The starting design is a nanobody that lies across several helices of its target, a 14-3-3 domain-containing protein from Bilateria.

Target sequence: MSTVDKEELVQKAKLAEQSERYDDMAQAMKSVTETGVELSNEERNLLSVAYKNVVGARRSSWRVISSIEQKTEASARKQQLAREYRERVEKELREICYEVLRFK

Starting nanobody: QLQLVESGGGLVQPGGSLRLSCAASGFTIGDNMMAWVRQPHGKGLEYIATIMDFVGATWYSDSVKGRFTISRDNAKNTLYLQMNSLKPEDTAMYYCAKTELNDNLYIEIDYKGQGTQVTVSS

Structure prediction before any mutation:
């Protein structure tokens, strides 16, 4: 877990950003934080960009699934599936938000 | 027009518990990132707990993790802080705050109430 490993991870995050692969970007920047070295301003910004996009995508998914859940109340089976999927997205979002707040 | 009113502070012995409340008006707490921030006498502000928007994700500082619990009741537009196993170093003015994360993931206070004093002493 050397300085070279950190530089490689930051470069991967930049490539992921350029290709709009924000889950990959967030994973790379999370790995940078796990090296234990304090982040530069550039690295903190990359982390912010990654997590803002990942959070935004989960929020958008949550809104869509919640709307479907409300519109399918006539079918208990379909509503249960929507609820379960919404809860899965909520768990993902909660874990992501927890990670964001740790980086303060 | 925004208002945050904290209550529930007081004098308590070490090891004791208190529950703080924060009544909000002028905005919906469930749509916002809310925090409890404390200020020991003569010292700076310390962020101790936050709760994020509609999913209710929480964070705690190391100084209070495991002892304090942030929660909210969206129907009452009220934020809470349950404080257990209180220590003398928890003595401070406690503020409820409407906050947000900036572009560098630092927490910024948008609006802060007037506070409620917590004193932990034998």
């Amino acid at each position: 877990m050397s300085t070279v490993d950190k530089e490689e991870l930051v470069q991967k995050a930049k490539l992921a950003e350029q290709s709009e692969r924000y889950d990959d970007m967030a994973q790379a920047m999370k790995s940078v934080t796990e090296t234990g070295v304090e982040l530069s301003n550039e690295e903190r910004n990359l982390l912010s960009v990654a997590y803002k996009n990942v959070v935004g995508a989960r929020r958008s998914s949550w809104r869509v699934i919640s709307s479907i859940e409300q519109k399918t109340e006539a079918s208990a089976r379909k509503q249960q599936l929507a609820r379960e999927y919404r809860e899965r997205v909520e768990k993902e979002l909660r874990e992501i938000c927890y990670e964001v707040l740790r980086f303060k | 027009q925004l208002q945050l009113v904290e209550s529930g502070g007081g004098l308590v012995q070490p090891g004791g518990s208190l529950r703080l409340s924060c009544a909000a008006s002028g905005f919906t707490i469930g749509d916002n990132m809310m925090a409890w921030v404390r200020q020991p006498h003569g010292k700076g502000l310390e962020y101790i707990a936050t709760i994020m928007d509609f999913v209710g994700a929480t964070w705690y500082s190391d100084s209070v993790k495991g002892r304090f619990t942030i929660s909210r009741d969206n129907a009452k537009n009220t934020l809470y802080l349950q404080m257990n196993s209180l220590k003398p170093e928890d003595t401070a003015m406690y503020y409820c705050a409407k906050t947000e994360l900036n572009d560098n993931l630092y927490i910024e206070i948008d609006y802060k109430g007037q506070g409620t004093q917590v004193t932990v002493s034998s």

Residues are numbered sequentially along each chain, without an antibody scheme. The binder's CDR2 region, from Met52 to Trp59, covers a largely nonpolar patch around target Trp62, Leu93, Cys97 and Leu101. Its CDR3 loop reaches target Arg44, Ser48 and Lys52, and rests Leu105 against target Leu47 and Phe103.

All structures and binding effects here are computed predictions, so experiments might tell a different story. Each trial mutates the best design so far, the incumbent, which is replaced only by a superior variant.

## Trial 1

What do M52L and D53E do together? They bring a predicted loss. Binder Met52 lay against target Cys97 and Leu101, and binder Asp53 formed a salt bridge with target Arg59. The variant cannot be placed reliably, so neither mutation can be singled out.

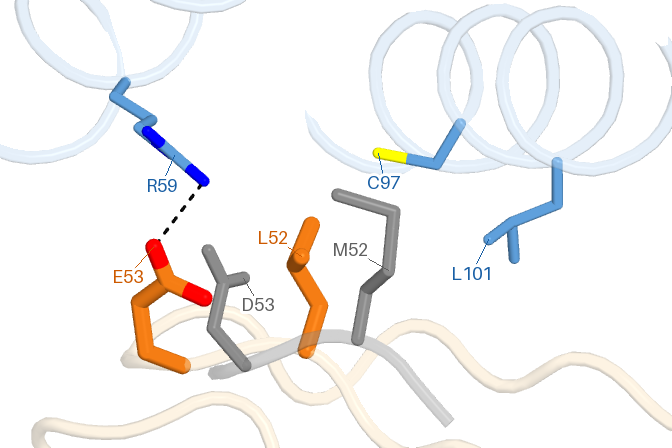
M52L and D53E are shown near target Arg59, Cys97 and Leu101, with old side chains gray, new ones orange and target residues blue. The close-ups each come from a single predicted structure, whose polar contacts are dashed; the discussion ignores those that don't recur across predictions.

## Trial 2

How does N104L fare in CDR3? It is superior by the score and becomes the incumbent. Leucine keeps the backbone hydrogen bond to target Arg44 and adds packing against Asn41, Arg44 and Asn45. Even polar residues have carbon surfaces, which leucine probably covers better than asparagine does.

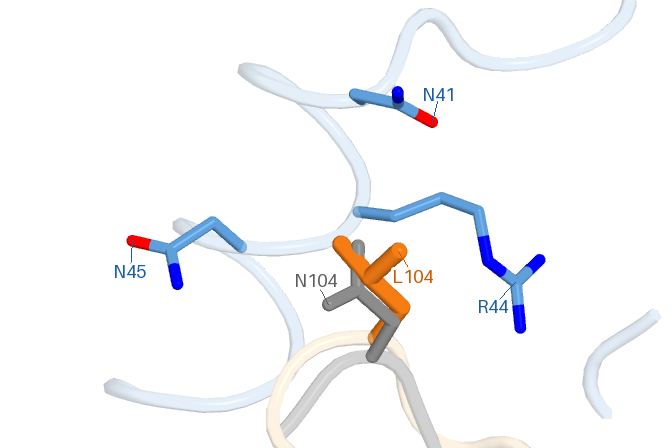
N104L is shown beside target Asn41, Arg44 and Asn45.

## Trial 3

What follows when Y106F removes a hydroxyl? The variant is inferior by the score. Either ring lies against target Arg44, while elsewhere binder Val55 loses touch with target Glu90. The local contacts do not explain the result.

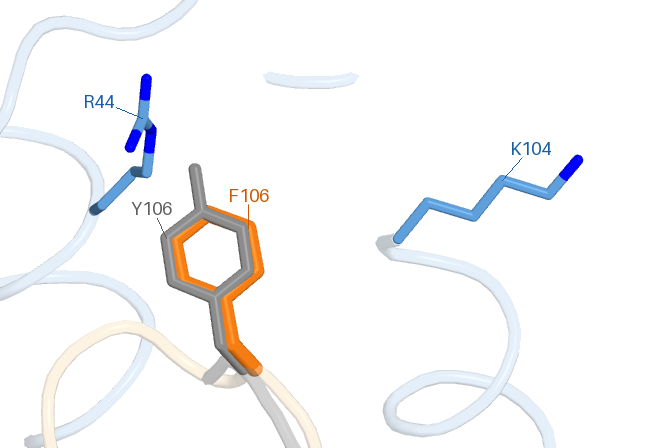
Y106F appears with target Arg44 and Lys104.

## Trial 4

What comes of replacing two aromatics through W59L and Y106D? The result is a predicted loss. Binder Trp59 rested on target Leu101, and binder Tyr106 on target Arg44. Both replacements offer less surface, but without a dependable pose their contacts are unknown.

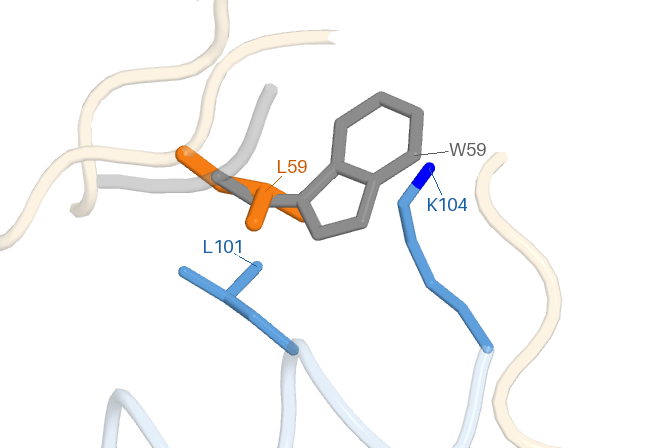
W59L is drawn near target Leu101 and Lys104.

## Trial 5

How does V55Q compare with the incumbent? It is inferior by the score. Binder Val55 nestled among target Glu90, Leu93 and Arg94, with a backbone hydrogen bond to Arg94. Longer, polar glutamine may fit poorly there, although its placement is uncertain.

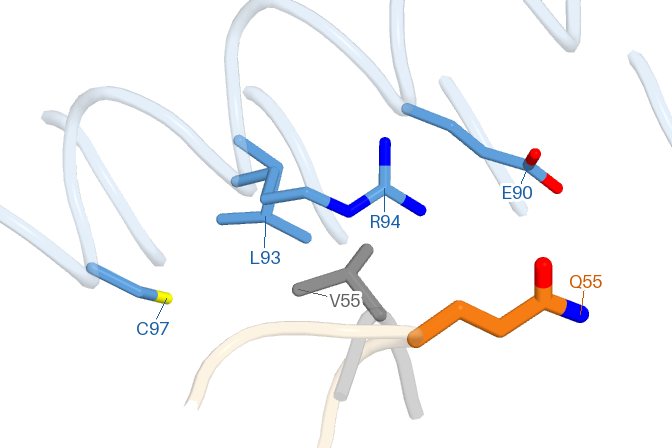
V55Q is laid onto the earlier design's pose beside target Glu90, Leu93, Arg94 and Cys97.

## Trial 6

What about T50W with D103E? The pair gives a predicted loss. Binder Thr50 only grazed target Leu101, whereas binder Asp103 made a salt bridge with target Lys52 and a backbone hydrogen bond to Ser48. Either larger side chain could disturb the fit, and no trustworthy pose emerges to show which.

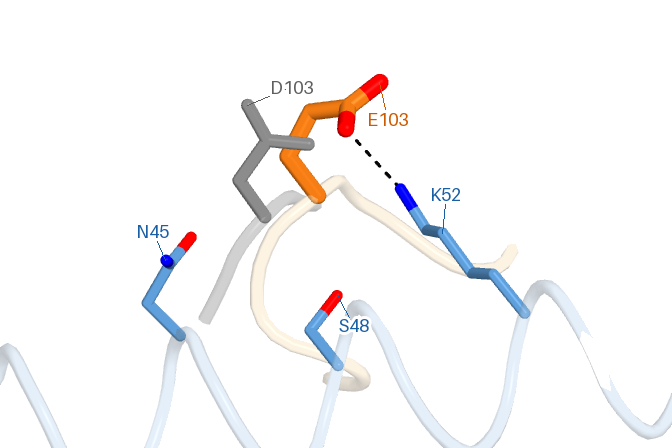
D103E is shown with target Asn45, Ser48 and Lys52.

## Trial 7

How do F54I and A57V play out in CDR2? They bring a large predicted gain, and both are carried forward. Binder Ile54 keeps phenylalanine's contacts with target Trp62 and Leu93 but leaves Arg59. Binder Val57 reaches target Arg94 and Leu101 as well as Cys97 and Tyr98, which alanine already touched.

Binder Met52 and Asp53 also gain packing, though two backbone hydrogen bonds disappear elsewhere. A closer nonpolar fit seems to outweigh those bonds, with the credit belonging to the pair.

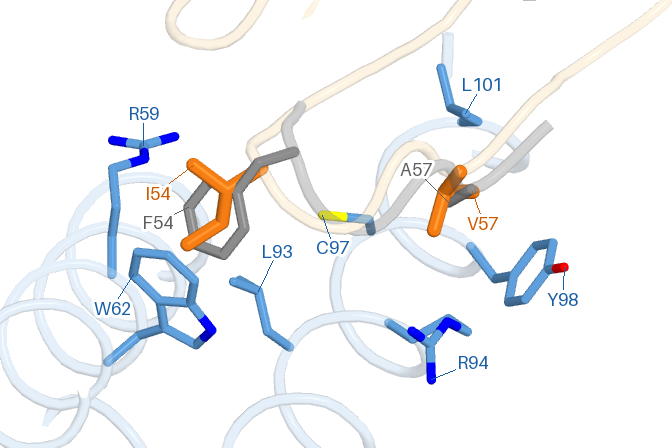
F54I and A57V appear among target Trp62, Leu93, Arg94, Cys97, Tyr98 and Leu101.

## Trial 8

What happens when V57P accompanies the reversal L104N? The variant is far inferior by the score. Binder Pro57 lacks valine's contact with target Leu101. Binder Asn104 retains the backbone bond to target Arg44 but gives up leucine's packing on Asn41, Arg44 and Asn45, so both loops lose contact.

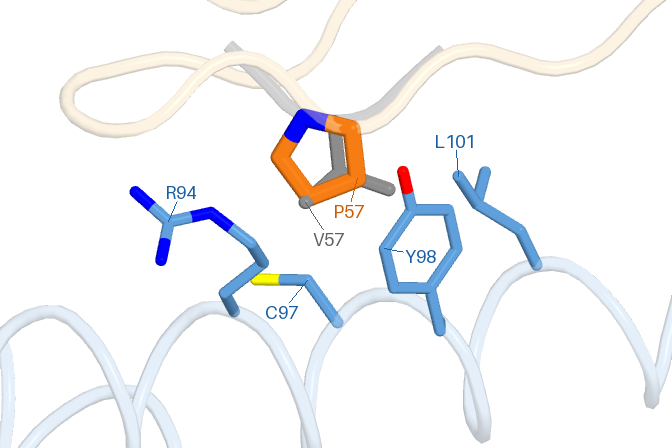
V57P is drawn with target Arg94, Cys97, Tyr98 and Leu101.

## Trial 9

And what does V57P do alone? It gives a predicted loss. Proline still meets target Arg94, Cys97 and Tyr98 but misses Leu101, and binder Met52 and Asp53 lose their recently added packing. Its constrained backbone may shift the loop. The steeper fall in trial 8 suggests that L104N carried its own cost.

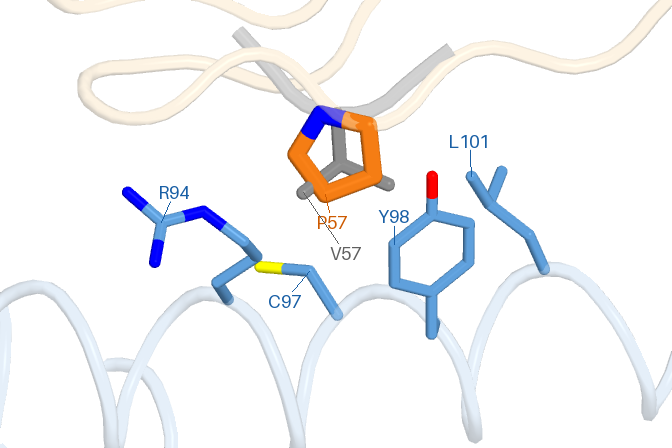
V57P is shown on its own beside target Arg94, Cys97, Tyr98 and Leu101.

## Trial 10

What results when D53Y trades a charge for a ring? The design is far superior by the score and takes over as incumbent. Binder Tyr53 gives up the salt bridge to target Arg59 and the contact with Leu93, lying instead against target Val55, Arg59 and Cys97.

Meanwhile binder Asp31, in CDR1, picks up a salt bridge and a backbone hydrogen bond to target Arg59. Although a few contacts lapse elsewhere, the arginine now has both an aromatic neighbor and an acidic partner, which plausibly explains the gain.

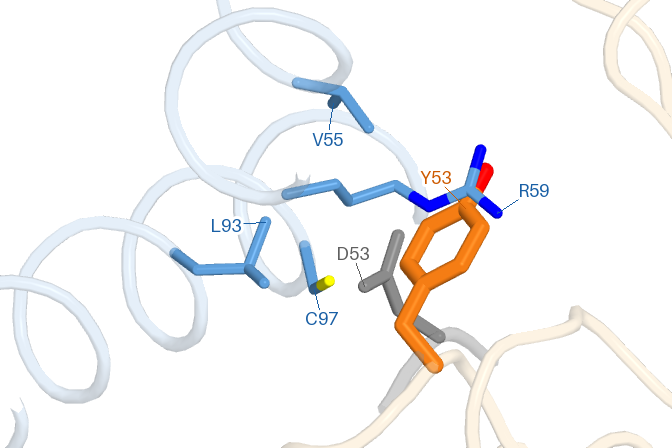
D53Y appears with target Val55, Arg59, Leu93 and Cys97.

## Trial 11

How does Y53D fare alongside E100Y? The predicted loss is large. Binder Asp53 recovers its bridge to target Arg59, but the ring's packing goes, as do binder Asp31's links to target Arg59 and Arg63. Binder position 100 makes no lasting contact in either form, so the reversal is the likelier cause.

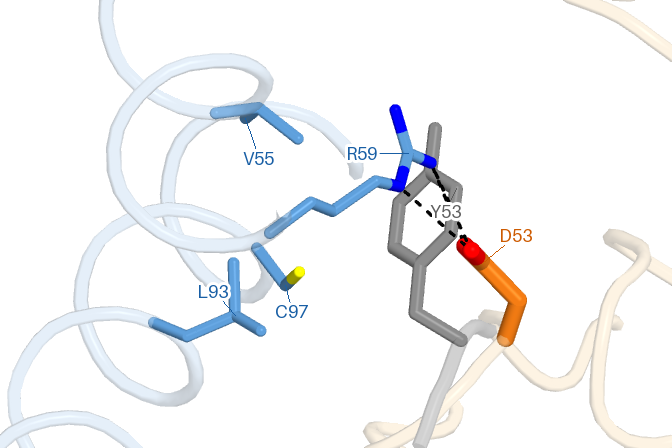
Y53D is drawn near target Val55, Arg59, Leu93 and Cys97.

## Trial 12

What is the effect of L101M in CDR3? The score is about level, so leucine stays. Methionine preserves the backbone bond to target Lys52 and the packing against Lys52 and Val100. It also reaches target Val55, with no evident benefit.

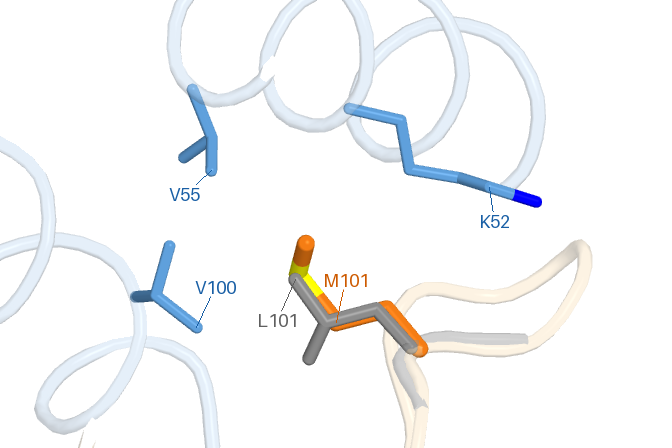
L101M is shown beside target Lys52, Val55 and Val100.

## Trial 13

Where do V55Y and V57D leave the design? It is far inferior by the score. Binder Tyr55 exchanges contact with target Glu90 for Cys97. Binder Asp57 forms a salt bridge with target Arg94 but abandons valine's packing, and CDR3 loses contacts with target Ser48 and Lys52. Added bulk, a charge on a nonpolar patch, or both may be responsible.

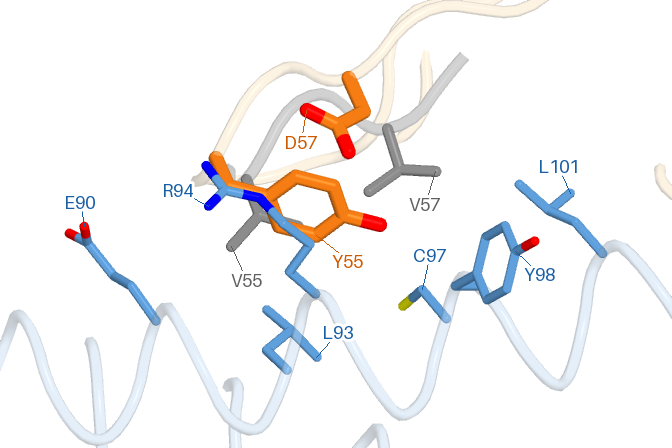
V55Y and V57D appear among target Glu90, Leu93, Arg94, Cys97 and Tyr98.

## Trial 14

What does lengthening an acid with D31E do? It roughly ties the incumbent and is not kept. Glutamate holds the backbone bond to target Arg59 and the salt bridge to Arg63, while dropping the bridge to Arg59. That particular pairing appears dispensable.

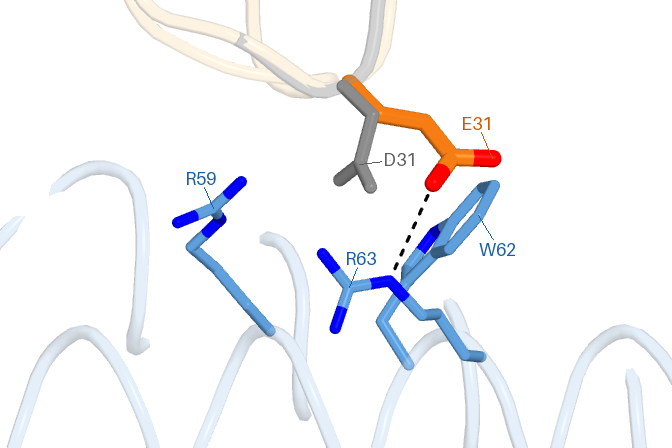
D31E is drawn with target Arg59, Trp62 and Arg63.

## Trial 15

How do V55Y and L101G fare together? They produce a large predicted loss. Binder Val55 sat against target Glu90, Leu93 and Arg94, and binder Leu101 against target Lys52 and Val100. Tyrosine may crowd one site while glycine empties the other, but the variant's position is too uncertain to tell.

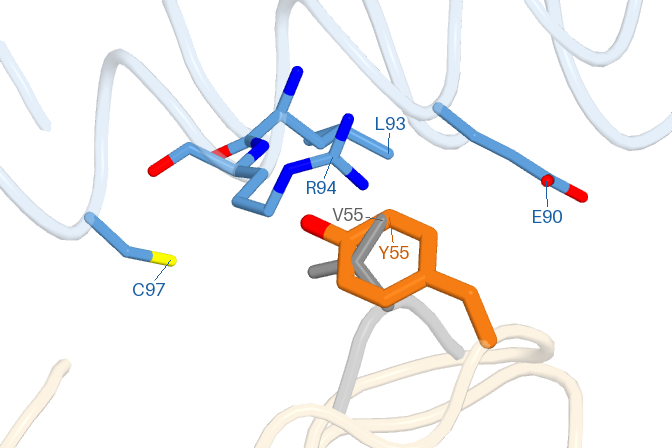
V55Y is shown near target Glu90, Leu93, Arg94 and Cys97.

## Trial 16

What does Y106D do by itself? The score is essentially unchanged, and tyrosine remains. A salt bridge to target Arg44 replaces ring packing on the same residue, apparently an even trade, while binder Leu105 loses its backbone bond there. This points toward W59L as the trouble in trial 4, though the incumbent has since changed.

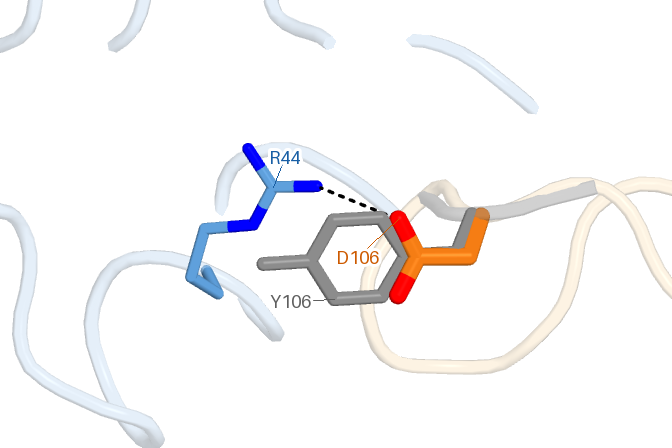
Y106D appears beside target Arg44.

## Trial 17

What if I54F and V57A restore the starting residues? The variant is inferior by the score. Binder Phe54 adds target Glu90 and Leu93 to its contact with Trp62, but binder Ala57 keeps only target Tyr98, and binder Asp31 loses its salt bridges. This agrees with trial 7, again without separating the two mutations.

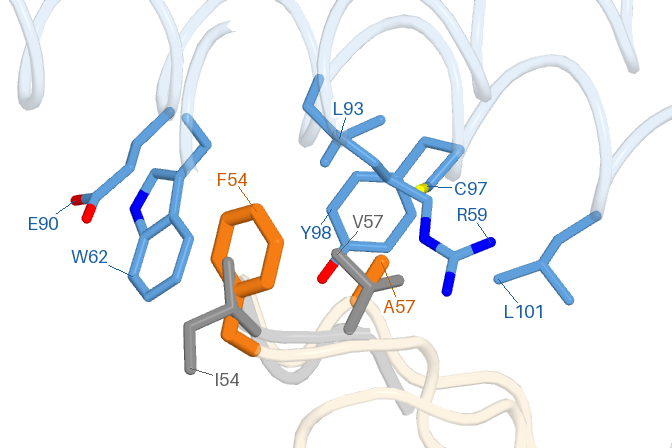
I54F and V57A are drawn among target Trp62, Glu90, Leu93, Cys97 and Tyr98.

## Trial 18

How does the interface respond to L101K? There is a large predicted loss. Leucine touched target Lys52 and Val100, whereas lysine finds no stable partner. Binder Asp103 also loses its salt bridge to target Lys52, and nearby backbone bonds go. Repulsion between the two lysines may unsettle CDR3.

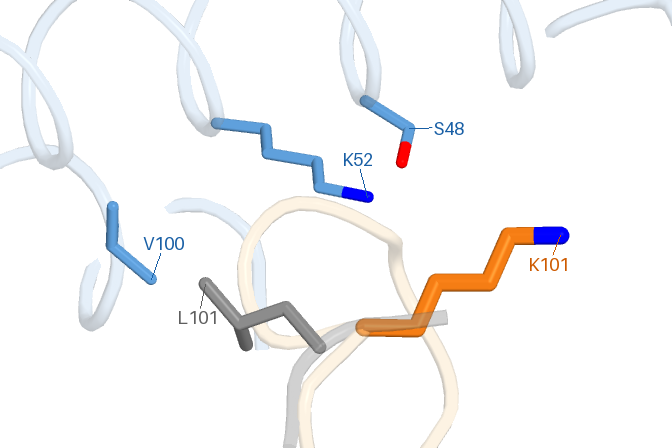
L101K is shown with target Ser48, Lys52 and Val100.

## Trial 19

What comes of D31P in CDR1? It scores about the same, so aspartate stays. Proline keeps the backbone hydrogen bond to target Arg59 but cannot form the salt bridges to Arg59 and Arg63. Together with D31E, this suggests that the charge here contributes little.

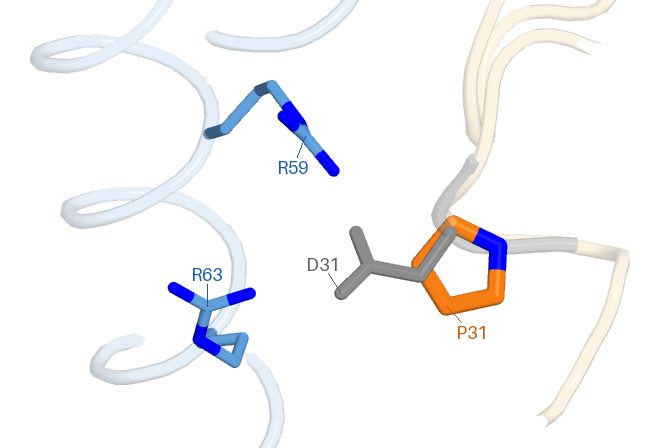
D31P appears near target Arg59 and Arg63.

## What the predictions favor

The best design carries D53Y, F54I, A57V and N104L. It is far superior to the start by the score, and its interface is predicted with confidence.

Final sequence: QLQLVESGGGLVQPGGSLRLSCAASGFTIGDNMMAWVRQPHGKGLEYIATIMYIVGVTWYSDSVKGRFTISRDNAKNTLYLQMNSLKPEDTAMYYCAKTELNDLLYIEIDYKGQGTQVTVSS

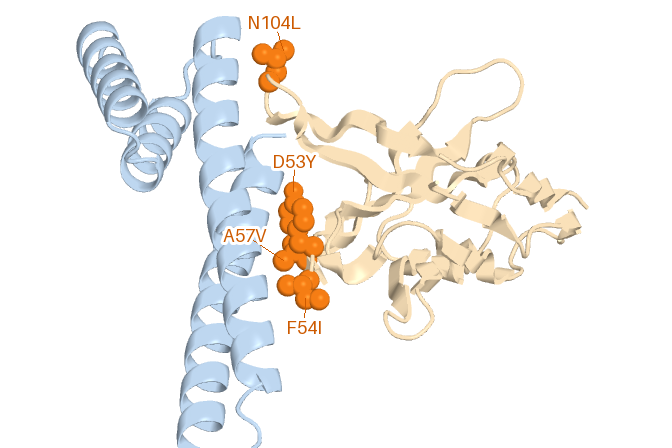
The whole final complex shows the target in pale blue, the binder in pale orange and the mutated side chains as orange spheres.

The predictions chiefly favor well-fitted packing. In CDR2, that means an aromatic Tyr53 against target Val55, Arg59 and Cys97, and the branched pair Ile54 and Val57 against target Trp62 and the helix bearing Arg94 and Tyr98. Compact binder Val55 is preferred to glutamine. Binder Met52 and Trp59 cover target Leu101, though neither is tested alone.

In CDR3, they favor leucine or methionine at binder position 101, leucine at 104, and tyrosine or aspartate at 106 beside target Arg44. Binder Asp103 and Leu105 also sit in the modelled interface, but their separate worth is untested. Position 31 in CDR1 tolerates glutamate and proline.

The predictions argue against lysine at binder position 101, proline at 57 and phenylalanine at 106. Tyrosine at 55 and aspartate at 57 are suspect too, on evidence from paired mutations only. Trading packing for a salt bridge brings no predicted gain in any of these trials.